Q: What chemical problem does this site on the PaaI family thioesterase from Prevotella pose for a binder?

A: Much of it is loop, with acidic side chains scattered among basic residues and leucines. A binder has to pair charges and cover nonpolar surface in the same small area. Structures and binding effects here are all predictions from scoring modelled interfaces, not measurements.

Q: The target sequence is: MRKISNPFEGKQGYNCFGCCKDNPIGAHMDFYEDGDDIVSFWKPDGNYQGWVNVLHGGIQATLMDEIAGWVVFRKLQLMGVTSKLEVKYKQPVLTTELQLTLRGRILKQVRNLVTIGVTLENSHGEICTEAMALYYLFDEKKSKENGFVGCHLEGDEILL

The starting design, an 89-residue helical minibinder, is: GEEVLRQADQAIERLRQADKDAYERFAPYLTVLKRYLRENGMGNPALLRDARALFDRYNSAPREELAGVARAPENKARLRDLKKRARDQ

Predicted structure:
Amino acid sequence: MRKISNPFEGKQGYNCFGCCKDNPIGAHMDFYEDGDDIVSFWKPDGNYQGWVNVLHGGIQATLMDEIAGWVVFRKLQLMGVTSKLEVKYKQPVLTTELQLTLRGRILKQVRNLVTIGVTLENSHGEICTEAMALYYLFDEKKSKENGFVGCHLEGDEILL
Amino acid sequence: GEEVLRQADQAIERLRQADKDAYERFAPYLTVLKRYLRENGMGNPALLRDARALFDRYNSAPREELAGVARAPENKARLRDLKKRARDQ
């Protein structure tokens, strides 16, 4: 499983809640490629609770939306926007979990619309939450205009 | 025209099945080339011919040699050249 470099690092104005390491209230997610999957390991804490010791459903949705975007960045080498995010909460997630595992992959694509499936697992390997994200893809020109310079594996030779 | 796009999809899938590391490294670039060909390249027979030749190198190679085909310096150079030509159409 290989780490994905952050293509937005150092970009002026970049302060994403999901992935920007300099956002003081951010989730600070890292992303890895595992075949067809994009994977993120995330440790919650009490700052993200909804009910006492329960990870807020909205935070879960935010993490899942973020990894869906990274599936697009890495697999399609484009930017896009979430058109729809549908989340199914199957069981509670505790803020005391040692680690959560998020996995996202492309389920289908029709022209500029891509459907991405995401799962969130607790530290016991149980799928607690599932999501389907419908992404509207920007074309190459618009992606570049929004600062996208490509999404590469850490330490890889860049062929662009 | 659309034959080259099917060849690109086949190359990506063959790479996916043959070698996880090579798939992760090279599939995104093949995806970008396919997109540029579809968007810009359909009116350029020489470009399409050269693209089909590159994809044929992927698609005709034995499974166990496919990662080597992807990593070969000459094929990386072909991929880079084709992407530039297809983008600049």

How do they meet?

A: Mostly through the binder's helix 2, with help from helices 1 and 5. This design is our first reference, and a mutant that outranks the reference replaces it.

Q: What happens when the binder takes Ala27→Ser and Tyr29→Asn?

A: Predicted binding is improved, and this mutant becomes the reference. Position 27 has no steady target contact either way. Tyr29, on helix 2, hydrogen-bonds to the target's His152 and lies against its Leu159 and Leu160, while the smaller Asn keeps only Leu159. The contacts don't explain the gain, and neither substitution can be credited alone.

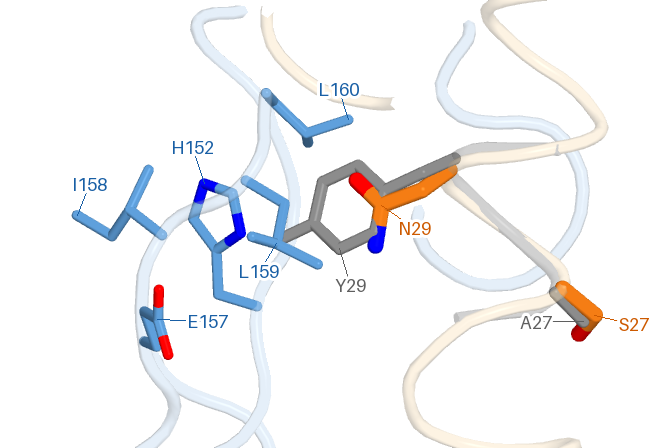
Tyr29→Asn and Ala27→Ser near the target's His152, Leu159 and Leu160, with old side chains gray, new ones orange and target residues blue. Here and below, any dashes link polar atoms that lie close in one sampled model; the discussion ignores those that don't recur across predictions.

Q: And Asp21→Trp with Arg25→Lys?

A: The pair is strongly disfavored by the calculation. In the reference, these helix 2 residues form salt bridges, Asp21 with the target's Arg2 and Arg25 with its Asp156. Trp cannot supply a negative charge, and Lys has a smaller charged head than Arg. Either could matter, but the mutant has no reliable placement to inspect.

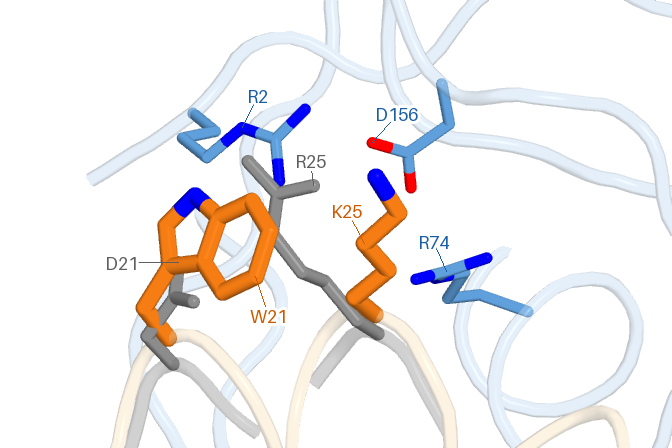
Arg25→Lys and Asp21→Trp beside the target's Arg2, Arg74 and Asp156.

Q: What about Arg25→Leu with Lys83→Glu?

A: The predicted effect is strongly negative, and the binding geometry is uncertain. Leu cannot pair with the target's Asp156. On helix 5, Lys83 donates a hydrogen bond to the backbone of the target's Leu159, which a carboxylate cannot do. Both losses are plausible causes.

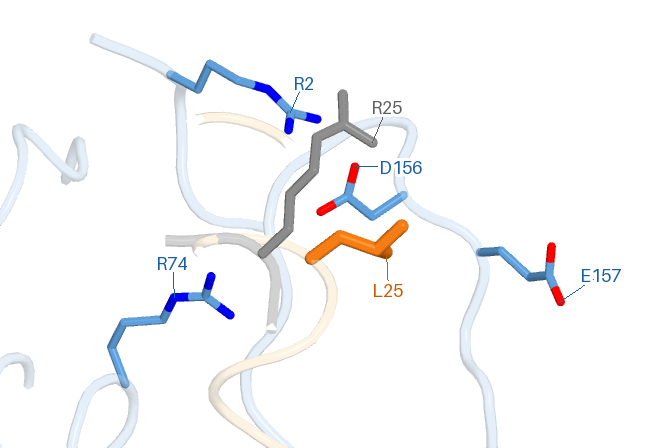
Arg25→Leu with the target's Arg2, Asp156 and Glu157.

Q: How does Arg16→Tyr with Arg25→Lys fare?

A: It is far inferior by the score, with no dependable pose. Arg16, on helix 1, rests against the target's Asp36 in a salt bridge that neutral Tyr cannot make. Lys25 keeps its charge but may fit the target's Asp156 less well, so the blame cannot be divided.

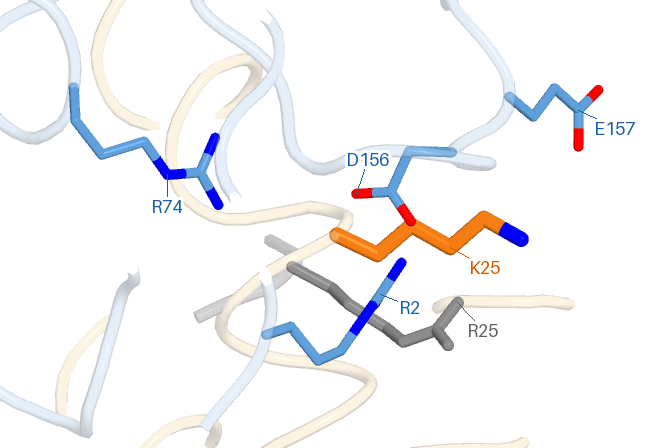
Arg25→Lys near the target's Arg2, Asp156 and Glu157.

Q: What does Arg63→Leu do?

A: Predicted binding is essentially unchanged, so the reference stays. Neither side chain at this helix 4 position makes steady contact with the target. A salt bridge from the binder's Arg80 to the target's Glu157 disappears, at no evident cost.

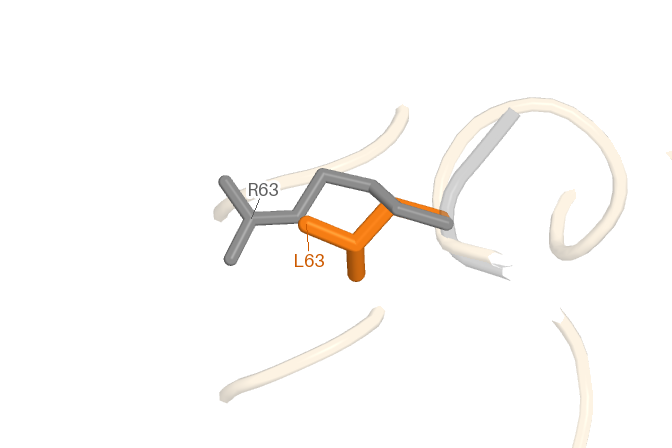
Arg63→Leu, with no target residue close enough to draw.

Q: And Glu64→Ser?

A: It is predicted to be neutral and is not kept. This helix 4 position also lies off the interface, so removing its charge presumably changes little for the target.

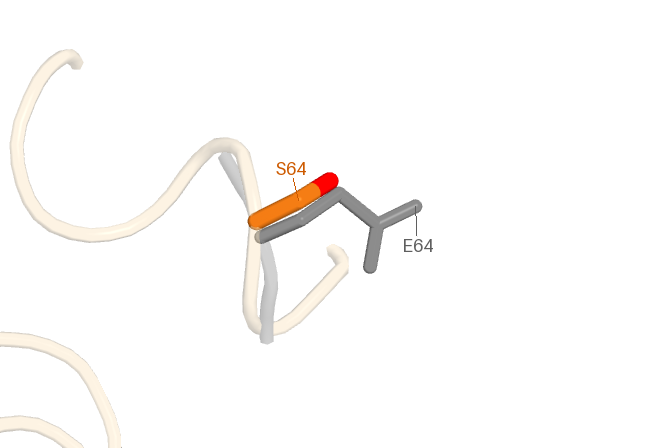
Glu64→Ser, with no target residue within drawing range.

Q: What of Arg25→Tyr with Arg35→Lys?

A: Predicted binding is greatly reduced, and the mutant cannot be placed with confidence. Tyr25 gives up the charge that pairs with the target's Asp156. Arg35, on helix 2, bridges to the target's Glu140, lies against its Leu78 and hydrogen-bonds to its Leu76 backbone. Lys may be unable to serve them all, though its share of the loss is unknown.

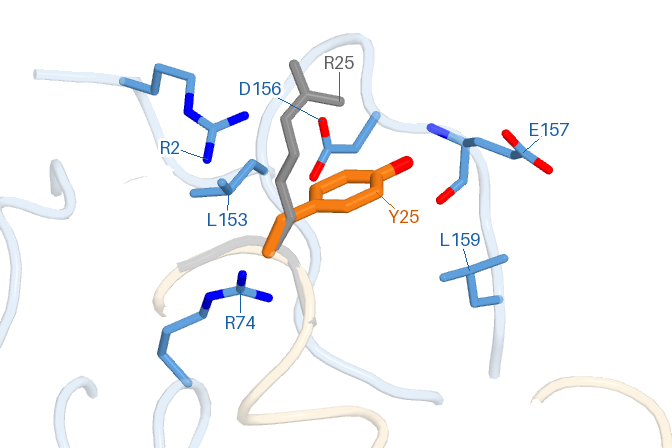
Arg25→Tyr laid onto the reference's pose, near the target's Arg2, Asp156 and Glu157.

Q: Arg16→Lys and Asp21→Glu both preserve charge. What is the result?

A: Together they are predicted to be strongly deleterious. Lys16 still pairs with the target's Asp36, and Glu21 with its Arg2. The longer Glu also approaches the target's Asp156, a possible repulsion, but the contacts hardly account for so large a drop.

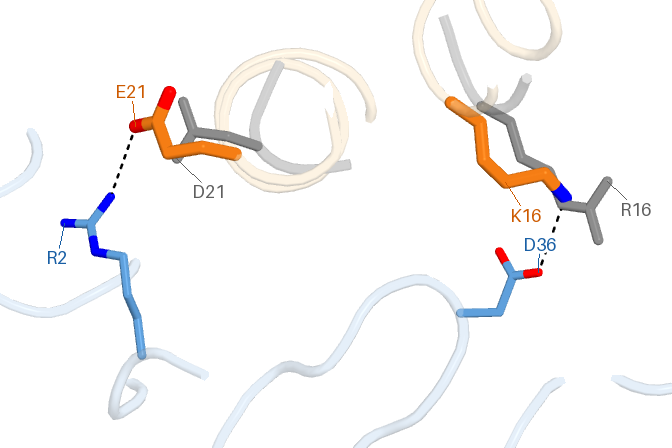
Arg16→Lys and Asp21→Glu with the target's Asp36 and Arg2.

Q: What happens with Tyr36→Arg?

A: This mutant is superior by the score and becomes the reference. The binder's Tyr36, on helix 2, hydrogen-bonds to the target's Glu140. Arg stays against that glutamate and forms a salt bridge, alongside the binder's Arg35. With only one substitution, the credit is clear, and charge pairing is the likely reason.

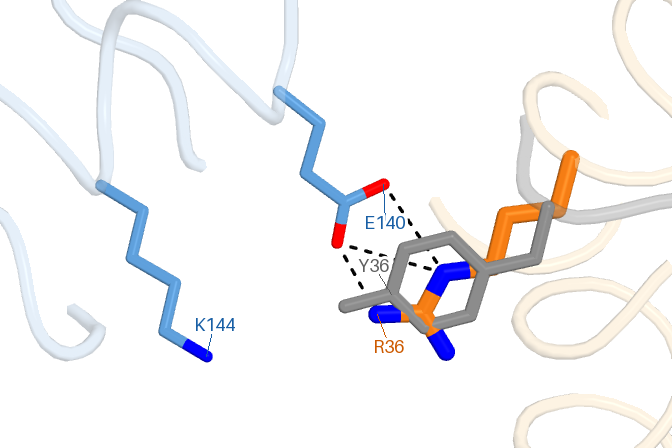
Tyr36→Arg beside the target's Glu140 and Lys144.

Q: And Glu24→Gln with Arg35→Ser?

A: The calculation disfavors this heavily and yields no trustworthy pose. Glu24, on helix 2, sits near the target's acidic Glu33 and Asp34, but also hydrogen-bonds to its Gly35 backbone. Gln would ease the repulsion, yet might disturb that bond. Ser35 is short and uncharged, so it probably forfeits the links to the target's Leu76, Leu78 and Glu140.

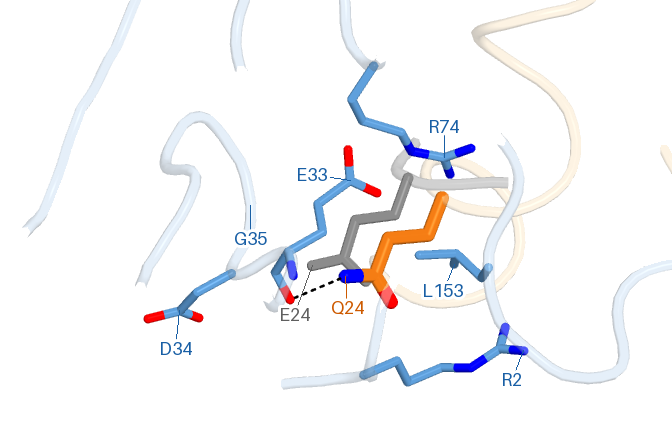
Glu24→Gln among the target's Glu33, Asp34, Gly35 and Arg74.

Q: What does Arg87→Lys change?

A: The predicted effect is negligible, and the reference stands. Arg87, on helix 5, has no steady partner. Lys comes near the like-charged Lys144 of the target, while the binder's Asp21 regains a salt bridge to the target's Arg2. These shifts may be minor or may cancel.

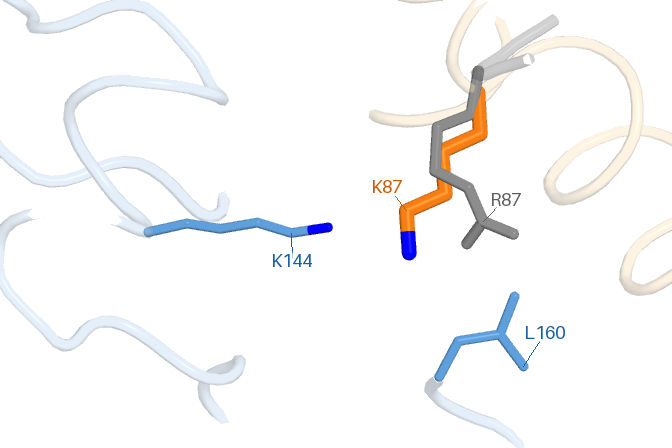
Arg87→Lys near the target's Lys144 and Leu160.

Q: How about Gln10→Arg with Asn29→Tyr?

A: The predicted effect is positive, and both are carried into a new reference. Position 10, on helix 1, has no steady contact before or after. Asn29 touches only the target's Leu159, whereas Tyr hydrogen-bonds to its Arg74 and His152 and fits against its Gln77 and Leu160. That suggests a benefit from the ring and hydroxyl. However, the reverse substitution was also part of a favored mutant, so the accompanying changes may matter.

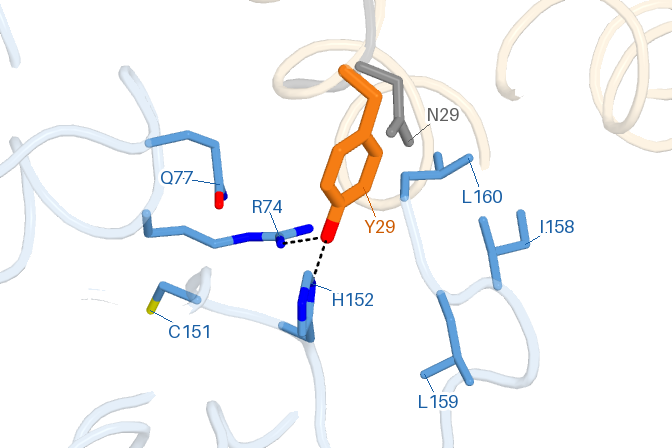
Asn29→Tyr among the target's Arg74, Gln77, His152 and Leu160.

Q: What follows from Arg16→Leu with Arg80→His?

A: Predicted binding is sharply reduced. Leu16 only grazes the target's Asp36, and the salt bridge is gone. On helix 5, His80 settles against the target's Leu159, which Arg80 only brushes. The lost bridge is the likelier cause, though it is not isolated.

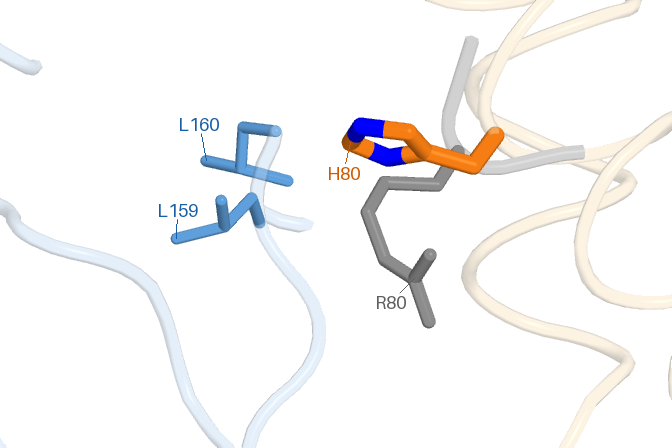
Arg80→His next to the target's Leu159 and Leu160.

Q: And Lys20→Arg with Leu79→Arg?

A: This mutant is much inferior by the score. On helix 2, Arg20 keeps the salt bridge to the target's Asp34 but loses Lys20's close fit against that residue and the target's Gly35. On helix 5, Arg79 loses Leu's faint contact with the target's Leu160. The binder's Tyr29 also loses its hydrogen bonds, so the disturbance seems to spread.

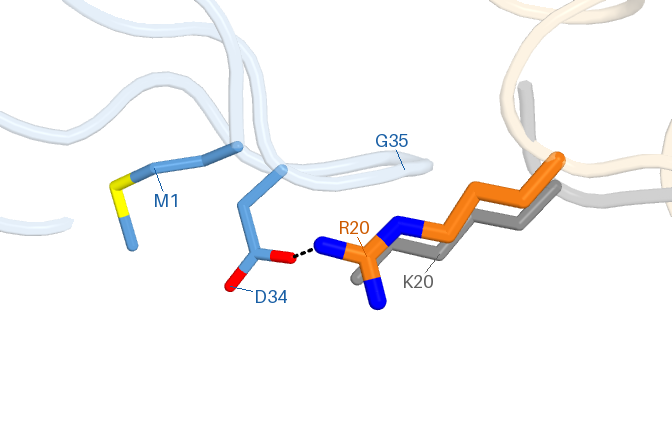
Lys20→Arg beside the target's Asp34 and Gly35.

Q: What about Lys20→Tyr with Arg25→Tyr?

A: They are predicted to be deleterious. Tyr20 touches the target's Gly35, and Tyr25 lies on its Asp156 and Glu157, hydrogen-bonding to the latter's backbone. But the salt bridges to the target's Asp34 and Asp156 vanish, the binder shifts, and its Tyr23 loses a hydrogen bond to the target's Asp36. Aromatic contact apparently fails to replace the charge pairs.

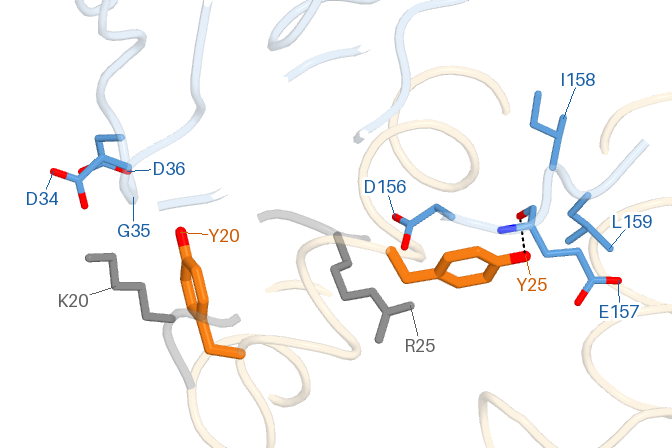
Arg25→Tyr and Lys20→Tyr with the target's Asp34, Gly35, Asp156 and Glu157.

Q: How do Tyr29→Asp and Lys76→Ser compare with the reference?

A: The predicted effect is negative. Asp29 touches only the target's Leu159, giving up the hydrogen bonds to its Arg74 and His152. The binder's position 76, on helix 5, has no steady contact in either form, which points to position 29 without proving it.

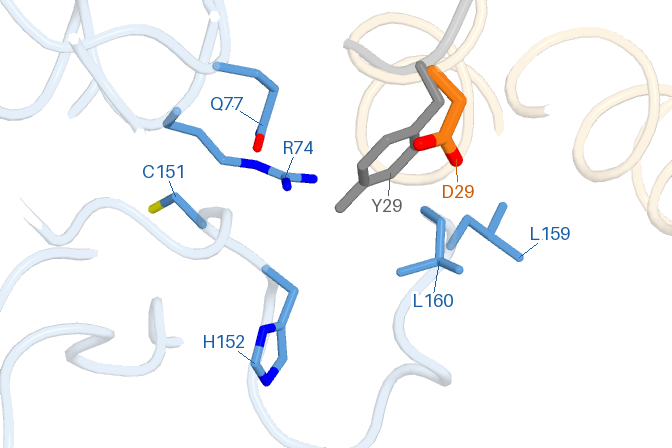
Tyr29→Asp near the target's Arg74, His152, Leu159 and Leu160.

Q: And Tyr29→His alone?

A: It is disfavored by the calculation. His keeps contact with the target's Leu160 but loses its Arg74, Gln77 and His152. In this background, a smaller ring seems unable to match tyrosine's reach.

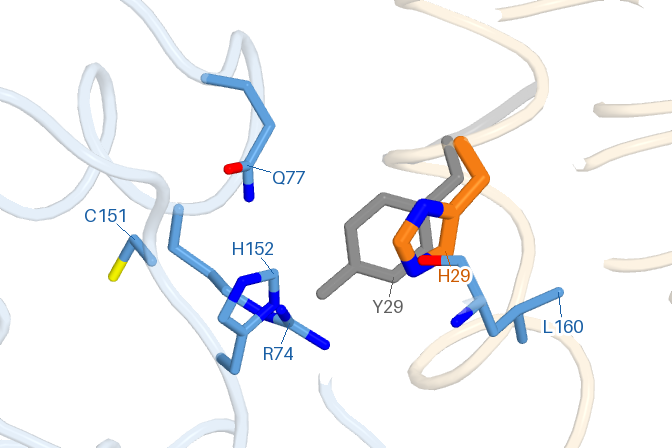
Tyr29→His with the target's Arg74, Gln77, His152 and Leu160.

Q: What comes of Asp21→Glu with Lys83→Leu?

A: Predicted binding is about unchanged, and neither is kept. Glu21 turns a faint contact with the target's Arg2 into a salt bridge, but nears its Asp156. Leu83 covers the target's Leu159 as well as the Leu160 that Lys touches, while the binder's Tyr29 trades its hydrogen bond to the target's Arg74 for one to the Glu157 backbone. Tolerance of Glu21 here casts suspicion on Arg16→Lys in the earlier pair, although the backgrounds differ.

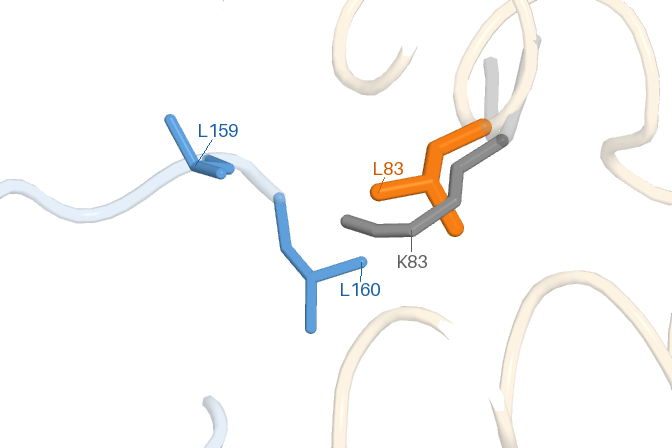
Lys83→Leu against the target's Leu159 and Leu160.

Q: Which design is best overall?

A: The one carrying Gln10→Arg, Ala27→Ser and Tyr36→Arg, with Tyr29 restored. It is far superior to the start by the score, and its interface is confidently predicted.

Its sequence is: GEEVLRQADRAIERLRQADKDAYERFSPYLTVLKRRLRENGMGNPALLRDARALFDRYNSAPREELAGVARAPENKARLRDLKKRARDQ

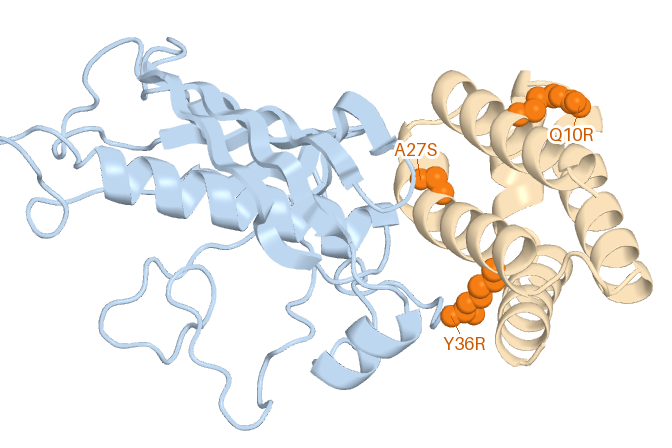
The final complex, with the target pale blue, the binder pale orange and side chains that differ from the start as orange spheres.

Q: What does this target want from a binder?

A: The predictions favor positive side chains facing its acids: the binder's Arg16 at the target's Asp36, Lys20 at Asp34, Arg25 at Asp156, and both Arg35 and Arg36 at Glu140. Only Arg36 is supported by a single substitution. Every mutant altering position 16, 20, 25 or 35 is disfavored, but each carries two changes.

Around those charges, the binder's Tyr23 and Glu24 hydrogen-bond to the target's Gly35–Asp36 loop, its Pro28 and Val32 rest on the target's Gln77, and its Lys83 touches the target's Leu160. At binder position 29, the final background favors Tyr over His, probably for reaching the target's Arg74 and His152.

The calculations give little reason to alter binder positions 63, 64 or 87. They argue against removing the interface's positive charges, and against assuming that Lys and Arg are interchangeable there.